# Design review: a minibinder against a protease inhibitor I42 family protein

The surface covered by this binder had three parts: a largely hydrophobic helix near the target's N-terminus, the lysine- and proline-rich loop after it, and a patch of strands and loops further along the chain. The target was a protease inhibitor I42 family protein from Gammaproteobacteria, and the binder was a 67-residue minibinder with two helices joined by a loop.

Target sequence: MSSRQMPFWVLQACLVTVAACAAKKPLPPAPEPMVVSADRSGADLALVPGQELVIRLPGNPTTGYRWSSFGPTEAVLIATRPAAYERDAGTSRRVGAGGFEIWRFVATRAGTAELRFEYRRPWETGVAPIQVVRYTVSVR

Starting binder: SEEKERLEKFKYELKSGIRENTRLTYILKEDEEIDDFAKKVIILLIIAVKIDFYMLKEVEKELKKLQ

Backbone model:
Amino acid sequence: MSSRQMPFWVLQACLVTVAACAAKKPLPPAPEPMVVSADRSGADLALVPGQELVIRLPGNPTTGYRWSSFGPTEAVLIATRPAAYERDAGTSRRVGAGGFEIWRFVATRAGTAELRFEYRRPWETGVAPIQVVRYTVSVR
Amino acid sequence: SEEKERLEKFKYELKSGIRENTRLTYILKEDEEIDDFAKKVIILLIIAVKIDFYMLKEVEKELKKLQ
């Protein structure tokens, strides 16, 4: 049975239309996602509001090790999907090959957030992570 | 369950709206001349984002109950 309730997307489309009318220029295309990996640990990442941040962290779930996120605050970044594992198609299955845990965020407000990721076995309390990755995210 | 799927879909829509409205706010604020209409639209976008965050928190609470 079709609902007469206005869908969220209709309301959102109306809001976008009104914003386009208020703009002095045609709306620019959405910014490209920023994609970073563990080799960029310690980096300062500059994002604009509404930009997606994709973090690719190497991992092998068969070892029991998983990445855990510490931060960000919802005031600056919001996670858009649960972290997902992606097998690297170019990596051999034969020798310790793994893939990447994919963490996705969107910048929601100007400010600065610290992102910290720890690679550990979740059941090993009191044991230090075997790898730590950090980013400082500035949204302006 | 249907309820869980509906809530997950709504959660995704809310996050997408937050992203889009945040971007629109930024675009409008960067104009050199912001007339009275644009100022009102900026306020509307900010309010919309706040409402979306509130609803997202409520949806997440309901999803937790369904686990």
């Amino acid at each position: 049975m079709s609902s007469r309730q206005m869908p969220f997307w209709v309301l959102q489309a109306c809001l976008v239309t009104v914003a386009a009318c208020a703009a002095k220029k045609p709306l620019p295309p959405a910014p490209e996602p920023m994609v970073v990996s563990a080799d960029r640990s310690g980096a300062d990442l500059a994002l604009v509001p509404g930009q997606e941040l994709v973090i690719r962290l190497p991992g092998n779930p068969t070892t029991g090790y998983r990445w855990s996120s510490f931060g960000p605050t919802e005031a600056v970044l919001i996670a858009t999907r649960p972290a997902a594992y992606e097998r690297d198609a170019g990596t051999s299955r034969r020798v310790g090959a793994g893939g990447f845990e994919i963490w996705r965020f969107v910048a929601t407000r100007a400010g600065t957030a610290e992102l910290r990721f720890e690679y550990r076995r979740p059941w090993e309390t009191g044991v230090a992570p075997i790898q730590v990755v950090r980013y400082t995210v500035s949204v302006r | 369950s249907e309820e869980k799927e509906r809530l997950e879909k709504f959660k995704y829509e809310l996050k997408s709206g937050i992203r889009e409205n945040t971007r629109l706010t930024y675009i409008l604020k960067e104009d050199e001349e912001i007339d009275d209409f644009a100022k009102k639209v900026i306020i509307l976008l900010i309010i919309a984002v706040k409402i979306d965050f509130y609803m997202l928190k409520e949806v997440e609470k309901e999803l937790k109950k369904l686990q």

All structures and effects on binding described here came from computation, with no experiment behind them. Each trial mutated the parent, meaning the best design up to that point.

## Trial 1: D35N and L45F

D35N removed the charge from a binder loop residue salt-bridged to target K24, and L45F enlarged a second-helix residue that grazed target L15 and A19. Relative to the parent, the pair sharply lowered predicted affinity. No reliable complex emerged, so the lost charge, the added bulk or both could have been responsible.

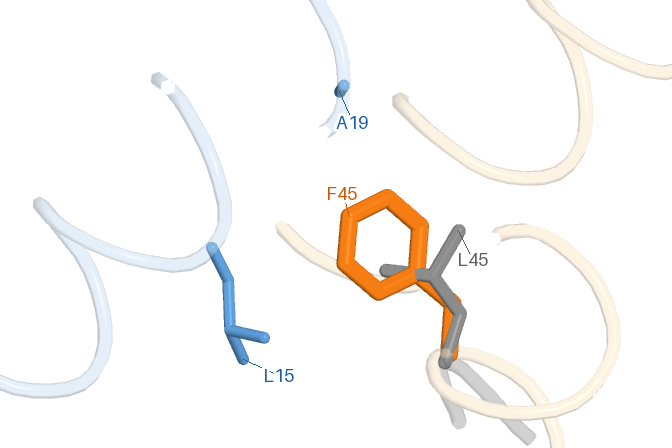
L45F beside target L15 and A19, with the old side chain in gray, the new one in orange and target residues in blue. The close-ups each come from a single predicted structure, whose polar contacts are dashed; the discussion ignores those that don't recur across predictions.

## Trial 2: D31E

D31E lengthened a binder loop residue that lay against target K24 and hydrogen-bonded to its backbone. Modelled binding came out about equal to the parent's, and the mutation was not kept. E31 preserved both interactions and also reached target A23, apparently to little effect.

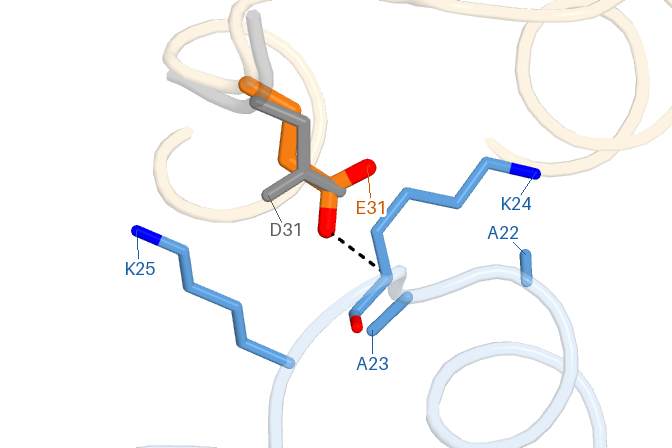
D31E beside target A22, A23, K24 and K25.

## Trial 3: L28Y and A38V

L28Y changed a first-helix residue resting on target A22 and A23, while A38V changed a second-helix residue that just reached A22. The variant was predicted to engage the target far less strongly than the parent. It could not be placed with confidence. Both mutations added bulk near the same target alanine, which may have crowded a close fit.

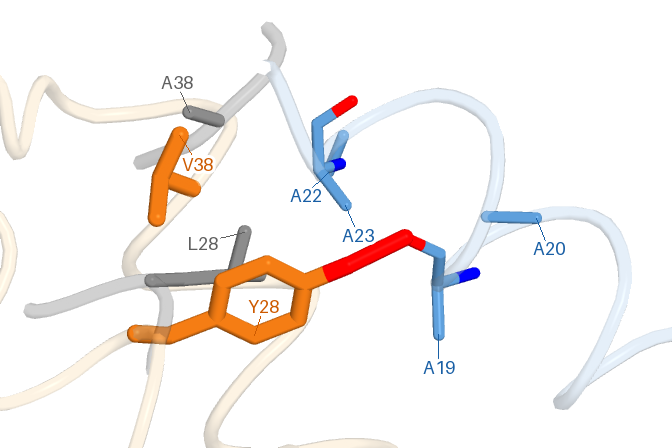
L28Y and A38V near target A19, A20, A22 and A23.

## Trial 4: Y26H and D31E

Y26H replaced a first-helix ring lying on target V48 and P49, and D31E again lengthened the residue beside target K24. The computed verdict was an improved binder, and both mutations were carried forward. H26 kept the tyrosine's partners, while E31 again added target A23. Since D31E alone had been neutral, the gain probably came from histidine or the combination, though the contacts did not show why.

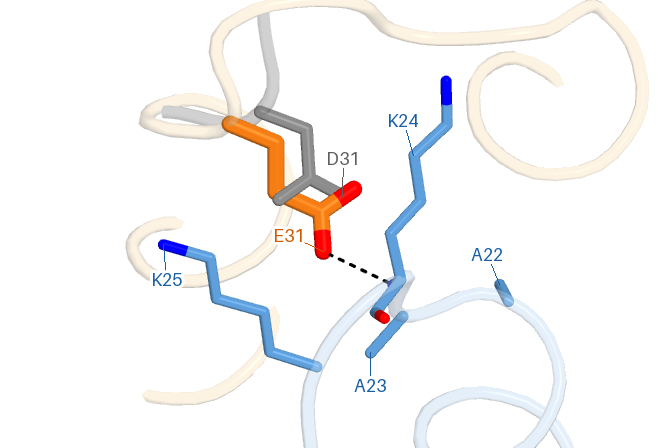
The D31E mutation of this pair, with target A22 through K25.

## Trial 5: R23N

R23N shortened a first-helix residue that hydrogen-bonded to the backbone of target P28 and lay along A30 and P31. With the parent as the baseline, it greatly reduced predicted affinity. No dependable binding mode was found. Asparagine can also donate hydrogen bonds, but probably lacked the reach to meet this loop.

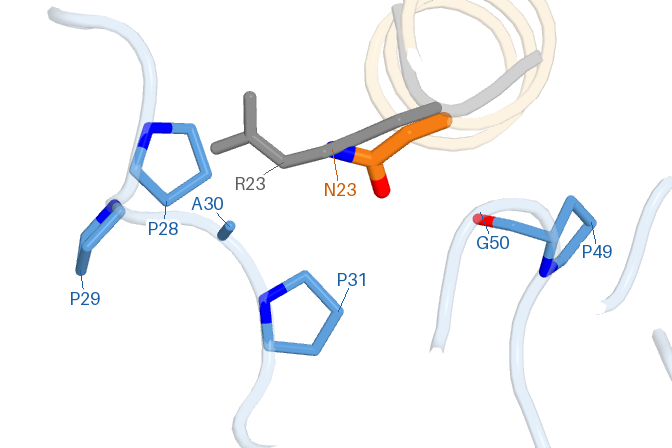
R23N laid onto the parent's pose, near target P28 through P31, P49 and G50.

## Trial 6: I18L and N21L

In the first helix, I18L reshaped a residue touching target T108, and N21L replaced one hydrogen-bonded to target Q12. Computed binding came out weaker than for the parent. L18 still touched T108, and L21 met target Q12 and L15 without the hydrogen bond. Among other shifts, binder E20 lost its own bond to Q12, while binder D52 gained one. Disturbed polar pairing around Q12 was a plausible cause, but neither mutation was tested alone.

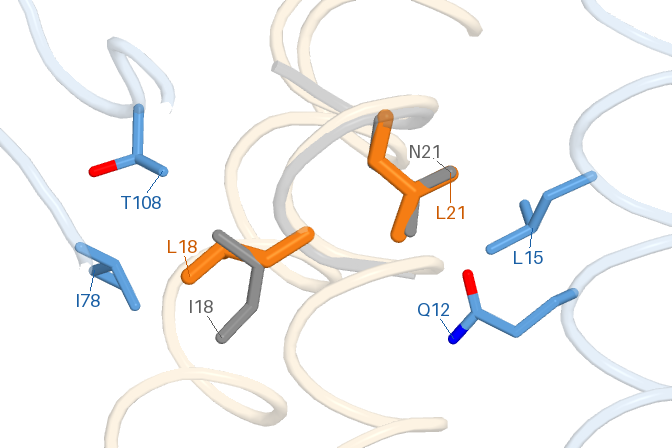
N21L and I18L with target Q12, L15, I78 and T108.

## Trial 7: L14A

L14A trimmed a first-helix leucine that leaned on target F8. In the model, the variant engaged the target about as strongly as the parent, which was retained. Binder A14 and F10 made no steady contact with F8, but binder K15 and I18 gained packing against target A79 and I78, respectively, perhaps in compensation.

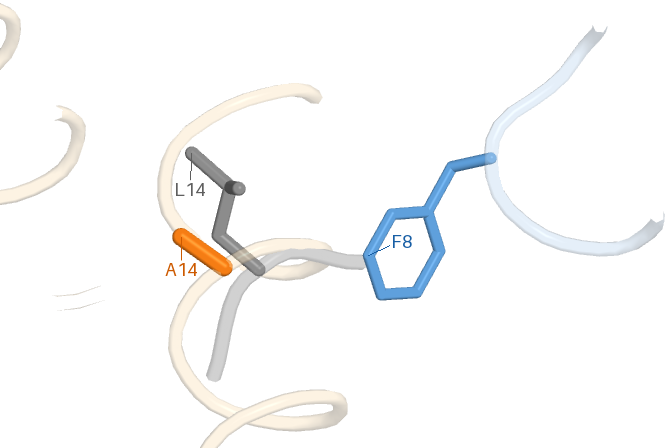
L14A beside target F8.

## Trial 8: I27P and E31D

I27P replaced a first-helix residue nestled against target L27 and P28, and E31D shortened the loop residue touching target A23 and K24. The predicted verdict was a severely impaired binder, with no trustworthy pose. Proline was the likelier cause: it lacks the backbone NH that a helix uses for hydrogen bonding, and the two acids had earlier been interchangeable at position 31.

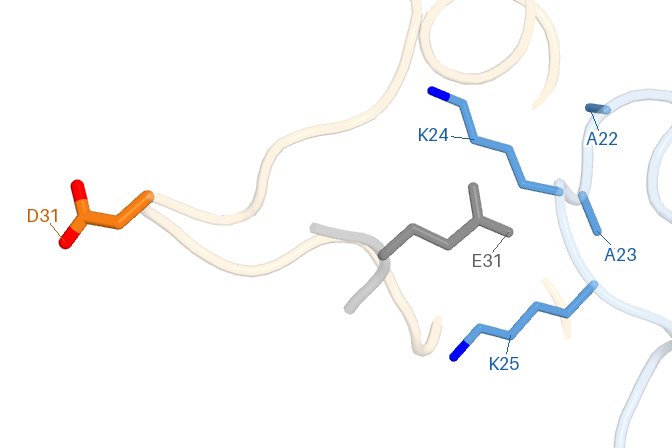
E31D laid onto the parent's pose, beside target A22 through K25.

## Trial 9: F53Q

F53Q put a polar amide in place of a second-helix ring that covered target I78 and T108. Against the parent, it lowered expected affinity by a wide margin. The model settled on no convincing complex, suggesting that this patch needed nonpolar cover.

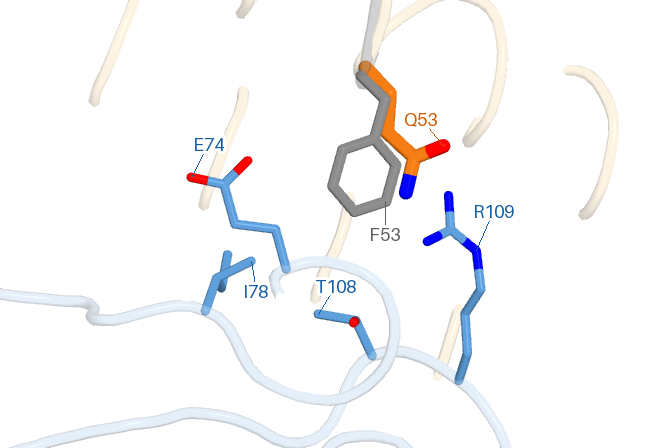
F53Q laid onto the parent's pose, near target E74, I78, T108 and R109.

## Trial 10: F37Y

F37Y added a hydroxyl to a second-helix ring seated on target C21 and A22. Predicted binding came out far weaker than for the parent. The variant's placement was uncertain, but the hydroxyl may have lacked either room or a hydrogen-bonding partner on this nonpolar surface.

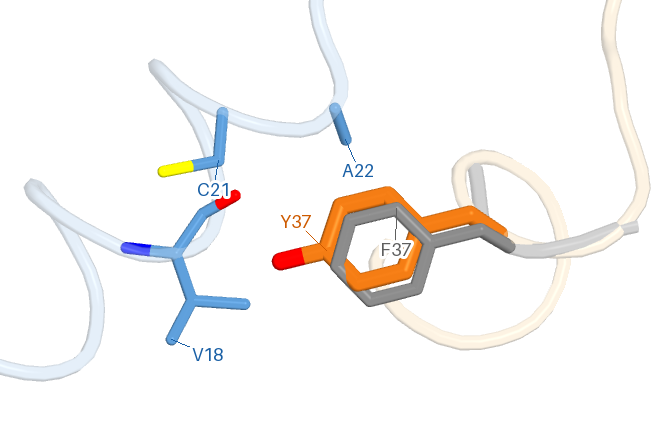
F37Y laid onto the parent's pose, beside target V18, C21 and A22.

## Trial 11: F53M

F53M exchanged the binder's ring over target I78 and T108 for a flexible nonpolar chain. The variant was predicted to engage the target less strongly than the parent. M53 only brushed I78, and binder R19 lost contact with target G50. The penalty was smaller than with glutamine, suggesting that both hydrophobicity and the ring's breadth mattered.

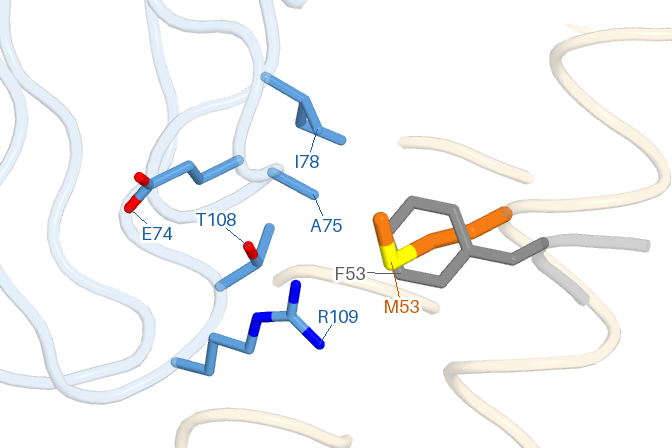
F53M near target E74, A75, I78, T108 and R109.

## Trial 12: L28V

L28V shortened the binder leucine resting on target A22 and A23. The computed verdict was a greatly impaired binder, without a credible bound arrangement. Valine may have fallen short of the two small alanines, and its beta-branching also suits a helix less well.

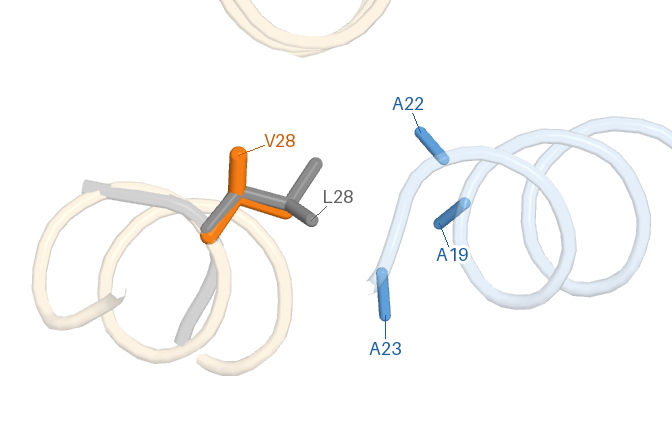
L28V laid onto the parent's pose, near target A19, A22 and A23.

## Trial 13: S16D

S16D put a negative charge at a first-helix position that had no steady target contact. Relative to the parent, it raised predicted affinity and was carried forward. D16 made no steady contact either, although binder I18 gained one with target I78. The effect may have been indirect, as the contacts offered no clear explanation.

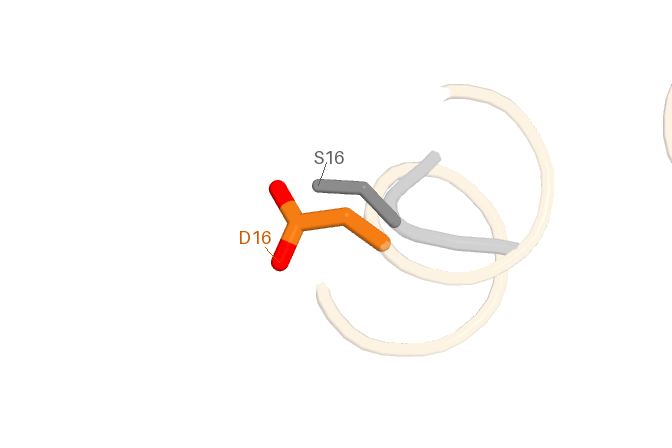
S16D, with no target residue close enough to be drawn.

## Trial 14: Y12N and L28N

Y12N and L28N placed asparagines at first-helix positions that had touched target R81 and the target's A22–A23 pair, respectively. Modelled binding came out much weaker than for the parent. No reliable pose was obtained. Losing the leucine's nonpolar fit would agree with the earlier changes at position 28, but Y12N could also have contributed.

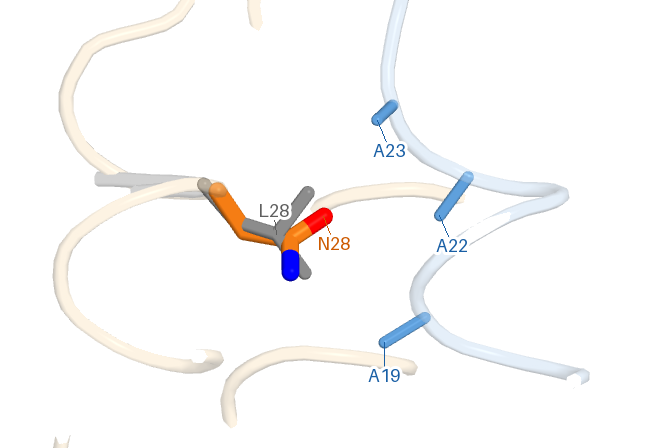
L28N laid onto the parent's pose, near target A19, A22 and A23.

## Trial 15: G17A and T22S

In the first helix, G17A added a methyl group where glycine skimmed target F8 and Q12, and T22S removed one from a residue against target P49, G50 and T108. The variant was predicted to engage the target more strongly than the parent, and replaced it.

A17 now sat against F8 and Q12. S22 gave up P49 and G50, but stayed on T108 and hydrogen-bonded to its backbone. Elsewhere, binder L45 reached target L15 and binder F53 reached target E74, while binder K15 and R19 lost some packing. Alanine plausibly filled a gap and steadied the helix while serine supplied a polar anchor, but their contributions were not separated.

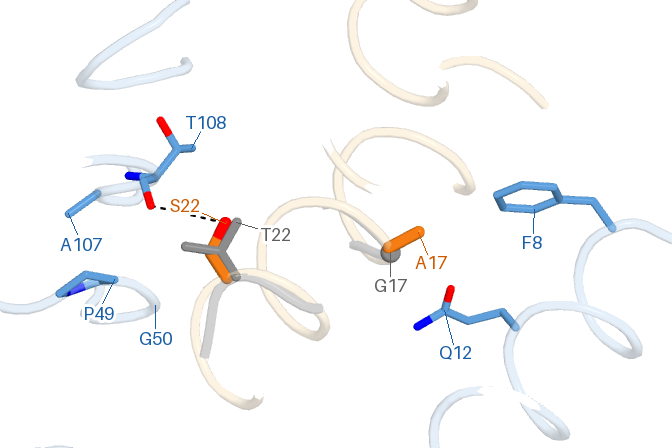
T22S and G17A with target F8, Q12, P49, G50, A107 and T108.

## Trial 16: L14A

L14A again trimmed the leucine on target F8, now in a parent carrying D16, A17 and S22. The predicted verdict was an impaired binder. A14 scarcely reached F8, and the binder's loop contacts shifted: D35 lost its salt bridge to target K24 and E31 left target A23, although E33 gained a backbone hydrogen bond to K24. The contrast with trial 7 suggested that the cost of losing this leucine depended on the surrounding sequence.

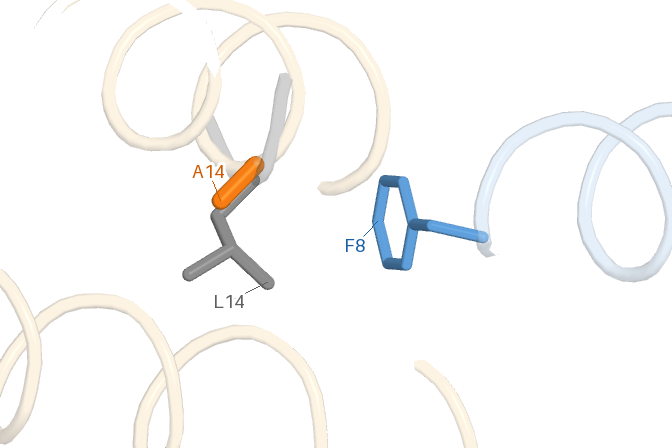
L14A next to target F8.

## Trial 17: S22T and R23I

S22T restored threonine where the binder's serine bonded to the backbone of target T108. R23I replaced the arginine that bonded to the backbone of target P28 and P29 and touched A30. With the parent as the baseline, the pair steeply lowered computed affinity. T22 lay against target P49, G50 and T108, and I23 against target P31 and G50, but the backbone hydrogen bonds were gone. Packing apparently could not replace them, though neither mutation's share was isolated.

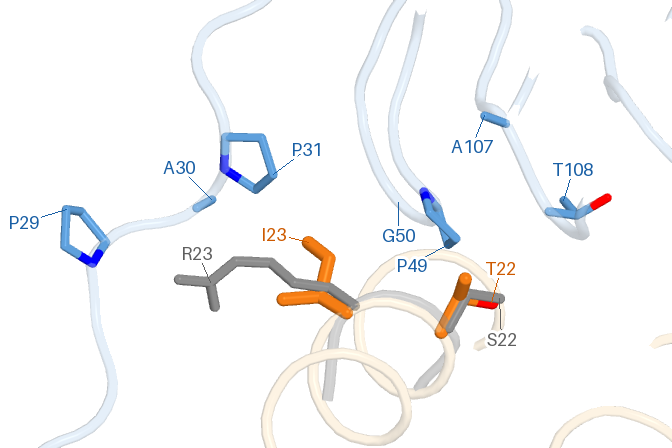
R23I and S22T with target P29 through P31, P49, G50, A107 and T108.

## The resulting design

The best design came from trial 15 and carried S16D, G17A, T22S, Y26H and D31E. Its interface was modelled with confidence, and its predicted binding was far stronger than that of the starting binder.

Final binder: SEEKERLEKFKYELKDAIRENSRLTHILKEEEEIDDFAKKVIILLIIAVKIDFYMLKEVEKELKKLQ

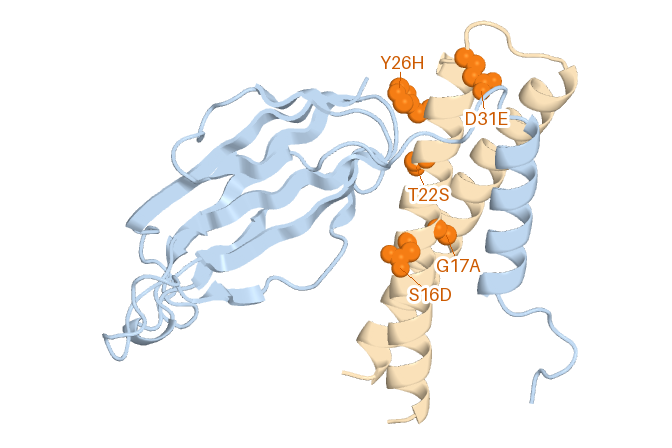
The whole final complex, with the target in pale blue, the binder in pale orange and side chains that differ from the start as orange spheres.

## What this target wants from a binder

Along the target's hydrophobic helix, the predictions favored closely fitted nonpolar side chains on the binder: leucine at 28, phenylalanine at 37 and, in the final sequence, leucine at 14. Over target I78 and T108, they preferred phenylalanine at binder position 53 to methionine, and much preferred it to glutamine.

The favored polar anchors included binder R23, long enough to reach the backbone of the target's proline-rich loop. Paired mutations gave less direct support to binder N21 at target Q12, binder D35 at target K24, and the small binder residues A17 and S22. Either acid served at position 31, while D16 and probably H26 helped for reasons the contacts left open.

The predictions argued against shortening R23 or L28 and against making F37 or F53 more polar. Less directly, they also warned against adding bulk around target A22, putting proline in the first helix and trading hydrogen bonds for nonpolar contact.